# Fitting a nanobody to Mycobacteroides carbonic anhydrase

The surface this nanobody covers on Mycobacteroides carbonic anhydrase is made mostly of loops and neighbouring stretches of helix. Acidic side chains lie across it, mixed with prolines, methionines and a histidine.

Target sequence: MNRRALLLSGITLVAVAACERDSTTAVTTEPSPGHSDPLEALKAGNARFAGGQMAHPHQSPSRRAELTGDQDPMAIVFSCIDSRVPPEIVFDQGLGDLFVVRTGAQDYDALIEGSIEYGAVMDHTPLMVVLGHQRCGAVTAAVKSLEQHNPAPAHLADIVEALKPAYLRAKQARQNSLDDLIEGTIRAQIQLTVNALRADPPLASNTKNNELRIVGAYYTLDTGVVSWLDQ

Starting nanobody sequence: EVQLVESGGGVVQPGGSLRLSCAASGFTLSTYNVYWYRQAAGIERELIASILRSGYIYYVDSVKGRFTISRDNSENTMYLQMNSLRAEDTGLYYCAAWRREGYGPPKKYWGQGTLVTVSS

Co-folded model of the target and the binder:
């Protein structure tokens, strides 16, 4: 009664239909993130996450029903498999808001590249984020393997080879410690990946036409804050 | 038939305002991603603003804060409010609507364009 009364008493403040909790009209009254730029929506969501004020948007049964026939995410997030960095949680987003591709250290091959391109090519998704993170385990393993000339086992060796250009770029800068080299490699890998995706032929026409913005980002495990790498 | 028709273009002084309209017929505009593009003379057409079906709104940096895209579902029309106009905003303005067609090529409809001239 009281929650329903609050929704009904809100009718005097709402020009839109806000009726029964389980009706389709209740779902349509939630403010759409479409009142803000996709990048600003991610920044705001991360601020809520880092501040302990998560809104948990777009997780209702009505939202799920709304999406059964189609989707239209505002962004593609390409990030690490690290269990501490789930994009939907870190950005406080919900069902249908993001395309998410996750691999070790956000490296990719041709099949993964197809997944990364999907939203931009098929849905005209306007934002792509390459999200690396503090103390990435895949990067740590790769840096240690390369520093010690100690091969990684199995297909982890393929990840090490994919990370080598970022490692070499980070080594060109003066590093005070192995930890600095690891963090430098993480940041270099983000930038090299952003640069490669901006030059990727299926994506390049969209970036030239302003249809797609590709940005790099870095998640700090200690604070929960995403820093944006403009380039 | 499916149509997008722009209107509201014209000649305006620097610092002035214009409101462009894009009326859709033959389809429900709110079920499409909708776009405004701009084409200056001798340059390729560029996206300047969009509203996704999901309601997210995007602006290119050069118009952000000056232009406002909006949609009126009851009139099946979208708008571009252009404030603080500059000479570099001069060009043909096109509306477009886009929707995925299952696994086939996406379908995109274009308007014919409306001319905006910003000159002193």

All binding verdicts here are computed from predicted structures, and nothing is measured. Numbering runs sequentially along each chain and follows no antibody scheme. Every mutation is in the binder, and each mutant is compared with the baseline, meaning the best design so far.

## CDR3 and CDR2 against the target's loops

Is W98P, in CDR3, likely to harm binding?

Yes, it is predicted to be harmful. In the starting design, the binder's W98 rests against target H124. With proline there, the nanobody cannot be placed on the target with confidence, so there are no new contacts to interpret. Proline both removes the aromatic ring and restricts the backbone, and either change could be responsible. The baseline keeps W98.

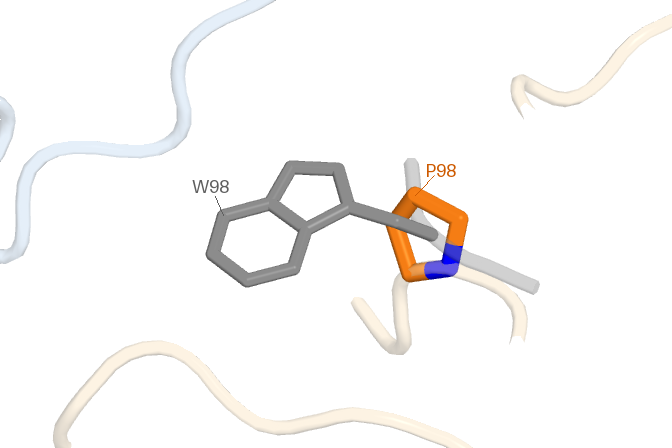
W98P, with the old binder laid onto the new pose; in the close-ups the old side chain is gray, the new one orange and any target residues blue. Dashes in these pictures mark polar contacts in a single prediction; the description keeps to bonds found in a majority of the models.

Is the CDR2 mutant Y58T predicted to improve on the baseline?

Yes, the predicted improvement is large. Tyrosine reaches out to hydrogen-bond with the backbone of target N210, whereas threonine sits against target P38 and P126. Elsewhere, the backbone of binder L47 gains a hydrogen bond to target N210, and binder K108 comes into contact with target H124.

A short, branched side chain seems to suit the two proline rings, and it may let the rest of the nanobody settle more closely. Giving up a hydrogen bond can be worthwhile when the overall fit improves. Y58T enters the baseline.

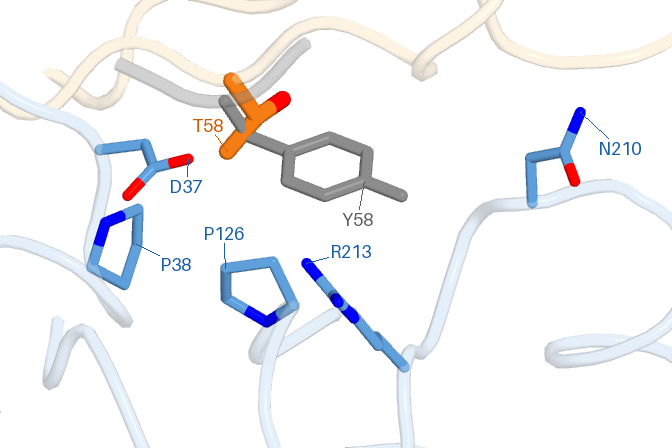
Y58T, with target D37, P38, P126, N210 and R213.

What does Y56G, also in CDR2, do to the interaction with the target?

It is predicted to loosen the interaction greatly. The binder's Y56 lies across target P38, A41 and M74, a nonpolar patch well matched to a broad ring. Glycine has no side chain to cover that patch, and the mutant has no reliable bound arrangement. Lost packing is a likely cause, although a more flexible loop could contribute. Y56 stays.

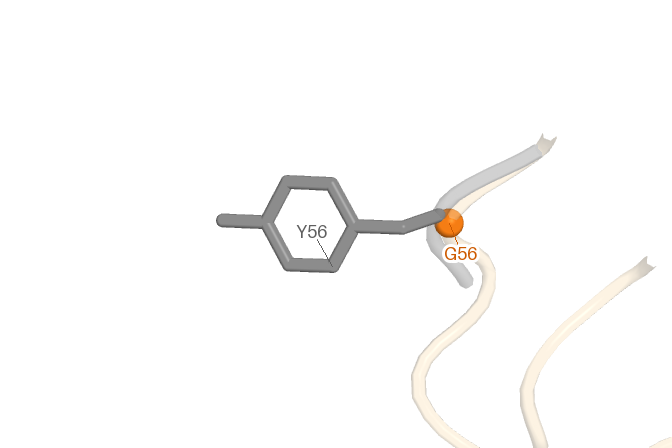
Y56G, with the old binder superimposed on the new pose.

Is T58N likely to be harmful to binding?

Yes, weaker binding is expected. Threonine at this CDR2 position contacts both target P38 and P126, while asparagine only grazes P126. The two side chains are similar in size, but asparagine offers a polar amide where threonine has a branch bearing a methyl group. This suggests that being smaller than tyrosine is not the whole requirement, and that the prolines also favor some nonpolar surface. The baseline retains T58.

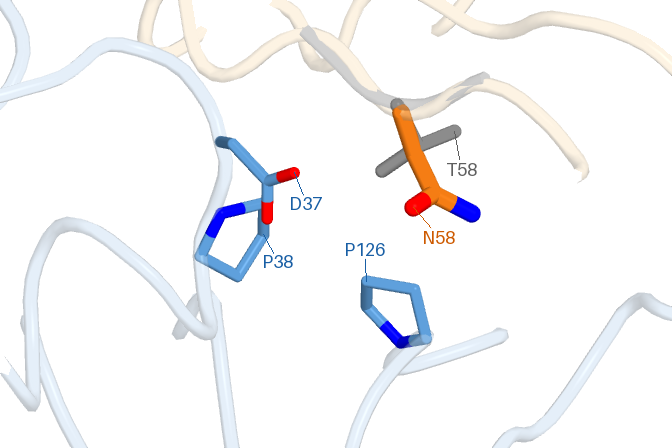
T58N beside target D37, P38 and P126.

## Around target D72 and H124

Is N33Q, in CDR1, predicted to be an improvement on the baseline?

No, the two come out roughly equal in the prediction. Asparagine hydrogen-bonds to target D72. Glutamine, one carbon longer, keeps that bond, presses against the same aspartate and adds a hydrogen bond to the backbone of target D123. Binder Y35 also gains a hydrogen bond and packing with target H124.

The contacts do not explain why these additions bring no benefit. One possibility is that new polar bonds merely repay the cost of shedding water and ordering a longer side chain. N33 is kept.

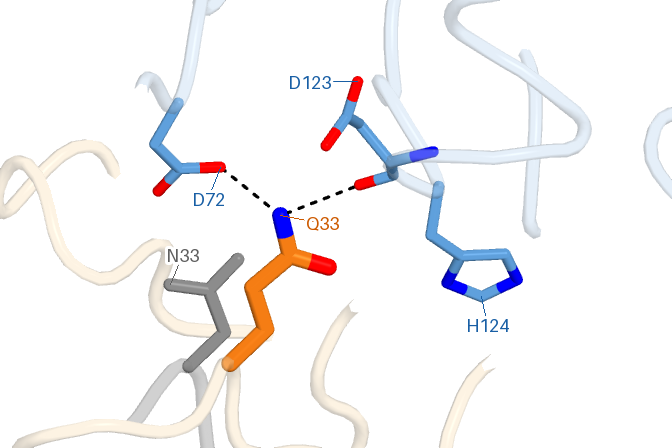
N33Q, with target D72, D123 and H124.

How does R53N, in CDR2, affect the interaction?

It loosens the modelled interaction severely. The binder's R53 forms salt bridges with target D70 and D72 and a hydrogen bond to the backbone of target Q71. It also lies against that D72 and bonds to it through its own backbone. With asparagine, no trustworthy pose emerges. A short, neutral amide probably lacks both the reach and the charge to hold two aspartates in this acidic loop. R53 remains.

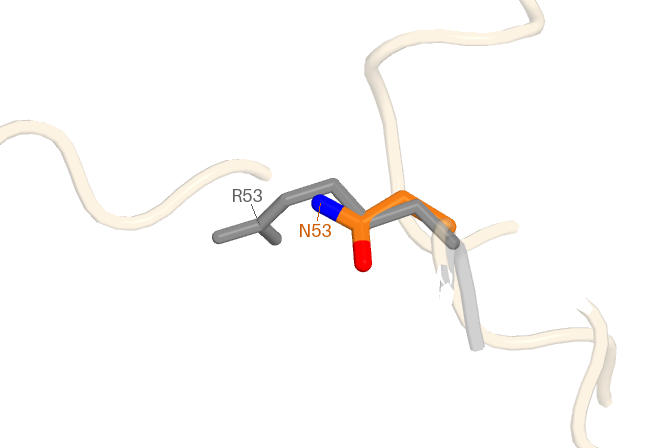
R53N, with the old binder overlaid on the new pose.

Is W98F, back in CDR3, likely to hurt binding?

No, it is predicted to help. In the current baseline, tryptophan touches target M122, D123 and H124. Phenylalanine keeps the last two contacts, and binder R53 loses its backbone hydrogen bond to target D72.

Those losses do not account for a gain. Perhaps the smaller ring fits more comfortably while preserving the aromatic face that proline cannot offer to the histidine. W98F joins Y58T in the baseline.

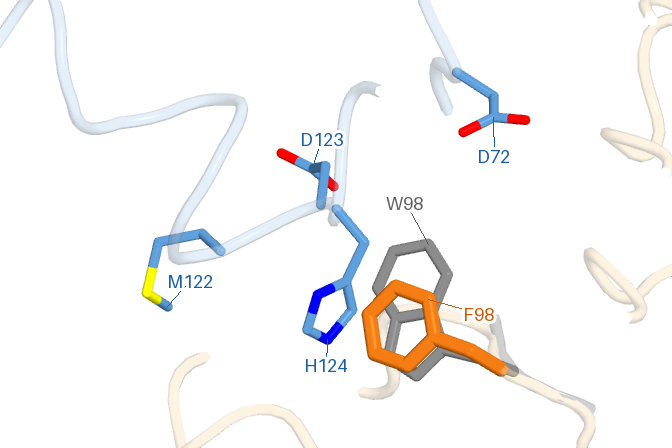
W98F among target D72, M122, D123 and H124.

Would the CDR2 mutant S54N be expected to outdo the baseline?

No, it is a predicted step backward. Serine makes only glancing contact with target T29, E30, P31 and D72. Asparagine forms a hydrogen bond to the backbone of target D72, but binder L52 loses its packing against target M74. The larger side chain may nudge CDR2 out of its preferred position, so that a local gain costs a neighbour its contact. S54 stays.

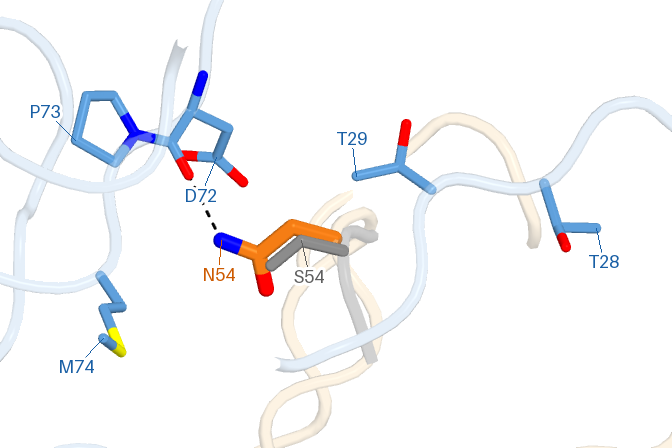
S54N, with target T28, T29, D72, P73 and M74.

What does I57L, further along CDR2, do to the interaction?

Nothing notable; the interaction is predicted to hold. Both isoleucine and leucine lie against target S36, and both make a backbone-to-backbone hydrogen bond with it. That bond uses no side-chain atoms, which may be why an exchange between two similar hydrophobic residues matters so little. The baseline keeps I57.

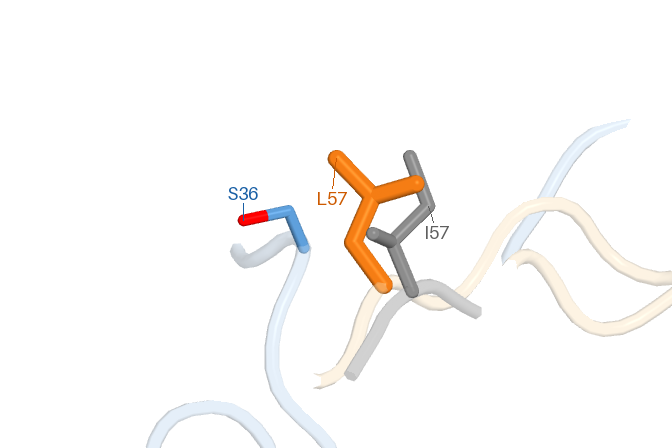
I57L next to target S36.

## Facing target H124 and E211

Is Y35R, in CDR1, likely to damage binding?

No, it is predicted to be neutral. Tyrosine only brushes target H124. Arginine packs against that histidine, hydrogen-bonds to its side chain and backbone, and forms a salt bridge with target E211. Binder L52, R53 and S54 also gain contacts with target D72, while binder P106 loses contact with target M122.

The richer network would suggest a gain, so the contacts leave this result largely unexplained. The cost of partly burying a charge may offset the new bonds. Y35R is not carried forward.

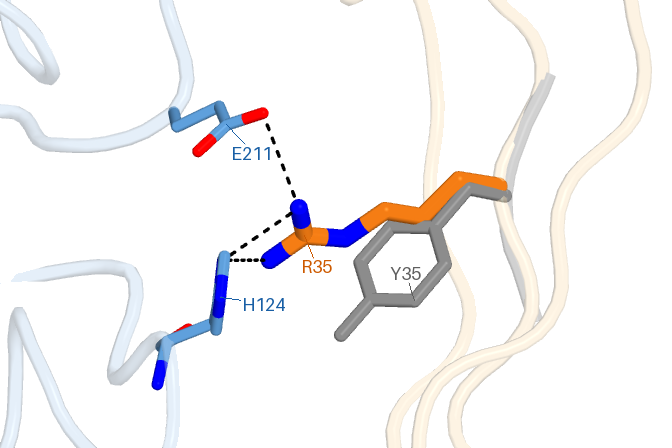
Y35R, with target H124 and E211.

Is F98G predicted to be an advance on the baseline?

No, the prediction is a large step backward. Phenylalanine in CDR3 rests on target D123 and H124, whereas glycine makes no consistent contact with the target. Binder K108 also loses its packing against target H124. Binder R53 and S54 pick up hydrogen bonds to target D72, but these do not rescue the mutant.

Proline and glycine each fare worse than the aromatic residue they replace. Together, they suggest that position 98 needs a ring to fill the space beside the histidine. F98 stays.

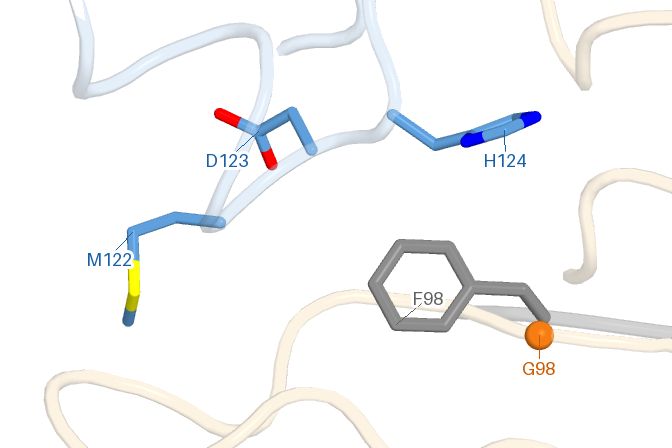
F98G, with target M122, D123 and H124.

What effect does K108L, in CDR3, have on the interaction?

It is expected to loosen it sharply. Lysine does two jobs here, lying against target H124 and forming a salt bridge with target E211. Leucine could supply nonpolar surface, but it is shorter, branched and uncharged, and the mutant's position on the target is uncertain. Loss of the charge pair is a plausible cause, though this mutation changes shape as well. K108 is retained.

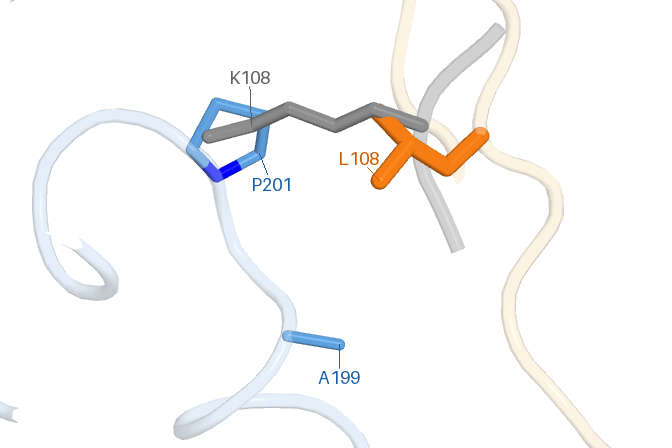
K108L, with the old binder laid onto the new pose and target A199 and P201 drawn.

Is K108R likely to be harmful?

Yes, it is predicted to weaken binding, though less than leucine does. Arginine preserves both the salt bridge to target E211 and the packing against target H124, and it adds a hydrogen bond to the histidine. The contacts therefore give no clear reason for the decline. Positive charge appears useful, but the broad guanidinium group may fit less well than lysine's compact tip. The baseline again keeps K108.

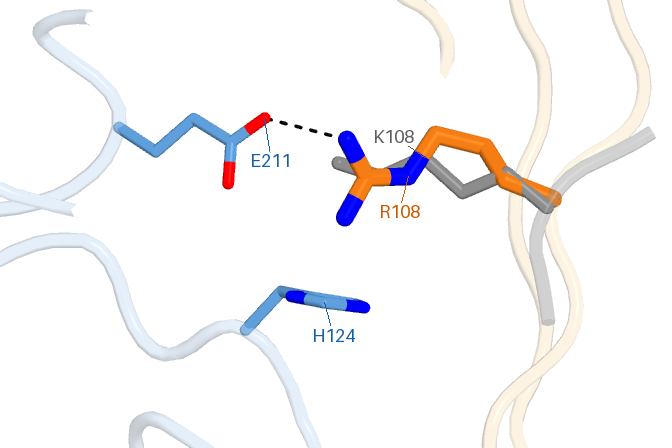
K108R beside target H124 and E211.

## Along CDR1 and CDR2

Is S30Q, in CDR1, predicted to improve on the baseline?

No, predicted binding is about equal. Neither serine nor glutamine holds a lasting contact with the target. The position probably faces mostly solvent, where one neutral polar side chain serves as well as another. S30 is left in place.

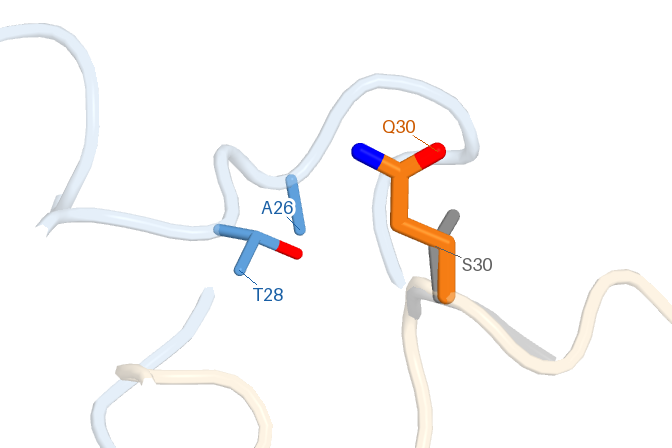
S30Q, with target A26 and T28.

What does L52R, in CDR2, do to the interaction with the target?

It tightens the predicted interaction. Leucine lies against target M74 and P126. Arginine gives up the methionine contact but keeps the proline, packs and forms a salt bridge with target D72, and hydrogen-bonds to the backbones of target D123 and H124. Binder S54 also gains hydrogen bonds to target D72.

Arginine's hydrocarbon stem seems to take over part of leucine's role, while its charged tip links two stretches of the target. Since arginine brings no gain at binder positions 35 or 108, placement appears to matter more than simply having it at the interface. L52R enters the baseline.

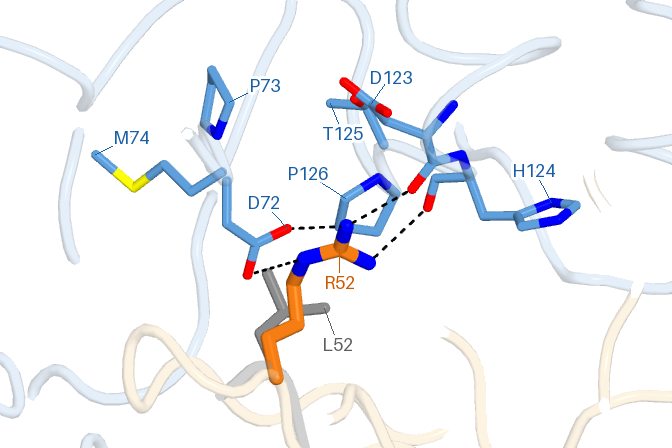
L52R, with target D72, P73, M74, D123, H124, T125 and P126.

Is T58Y, which restores the starting residue, likely to harm binding in this baseline?

Yes, the predicted harm is large. Threonine's contacts with target P38 and P126 disappear, and tyrosine only skims target N210. Binder S54 loses its hydrogen bond to the backbone of target D72, and binder I57 loses its packing against target S36. A new salt bridge between binder R100 and target D70 does not make up the difference.

The bulky ring probably disturbs how CDR2 sits. The preference for threonine holds both before and after the mutations at positions 52 and 98, and T58 stays.

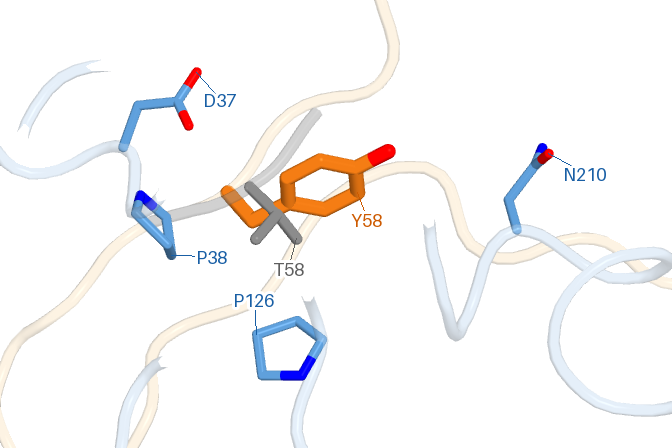
T58Y, with target D37, P38, P126 and N210.

## The whole interface

The best design overall is L52R + Y58T + W98F. It is predicted to bind far better than the starting nanobody, and its interface is modelled with confidence.

Final nanobody sequence: EVQLVESGGGVVQPGGSLRLSCAASGFTLSTYNVYWYRQAAGIERELIASIRRSGYITYVDSVKGRFTISRDNSENTMYLQMNSLRAEDTGLYYCAAFRREGYGPPKKYWGQGTLVTVSS

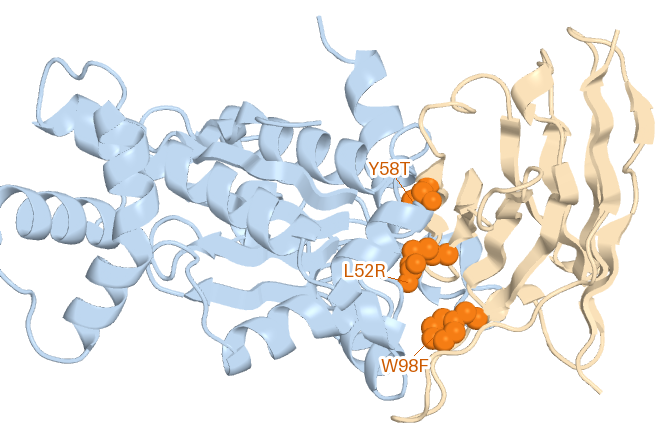
The whole final complex, with the target pale blue, the binder pale orange and the side chains changed by L52R + Y58T + W98F as orange spheres.

The predictions favor long, positively charged side chains facing the target's acidic loop: binder R53 pairs with target D70 and D72, and binder R52 links target D72 to the backbone of D123 and H124. Across from target E211, they favor lysine at binder position 108, with arginine a poorer substitute and leucine much poorer.

The packing positions call for particular shapes. The predictions prefer a small, branched threonine at binder position 58 against target P38 and P126, and a tyrosine kept at 56 over target P38 and M74. At binder position 98 they prefer an aromatic ring against target H124, with phenylalanine ahead of tryptophan. Serine suits binder position 54 better than the larger asparagine.

The same predictions argue against stripping the rings from binder positions 56 or 98, removing the charges at 53 or 108, or placing tyrosine or asparagine at 58. The mutations tried at binder positions 30, 33, 35 and 57 make little predicted difference, even where they add hydrogen bonds. On this surface, a side chain whose size and charge match its site appears to be worth more than a longer list of contacts.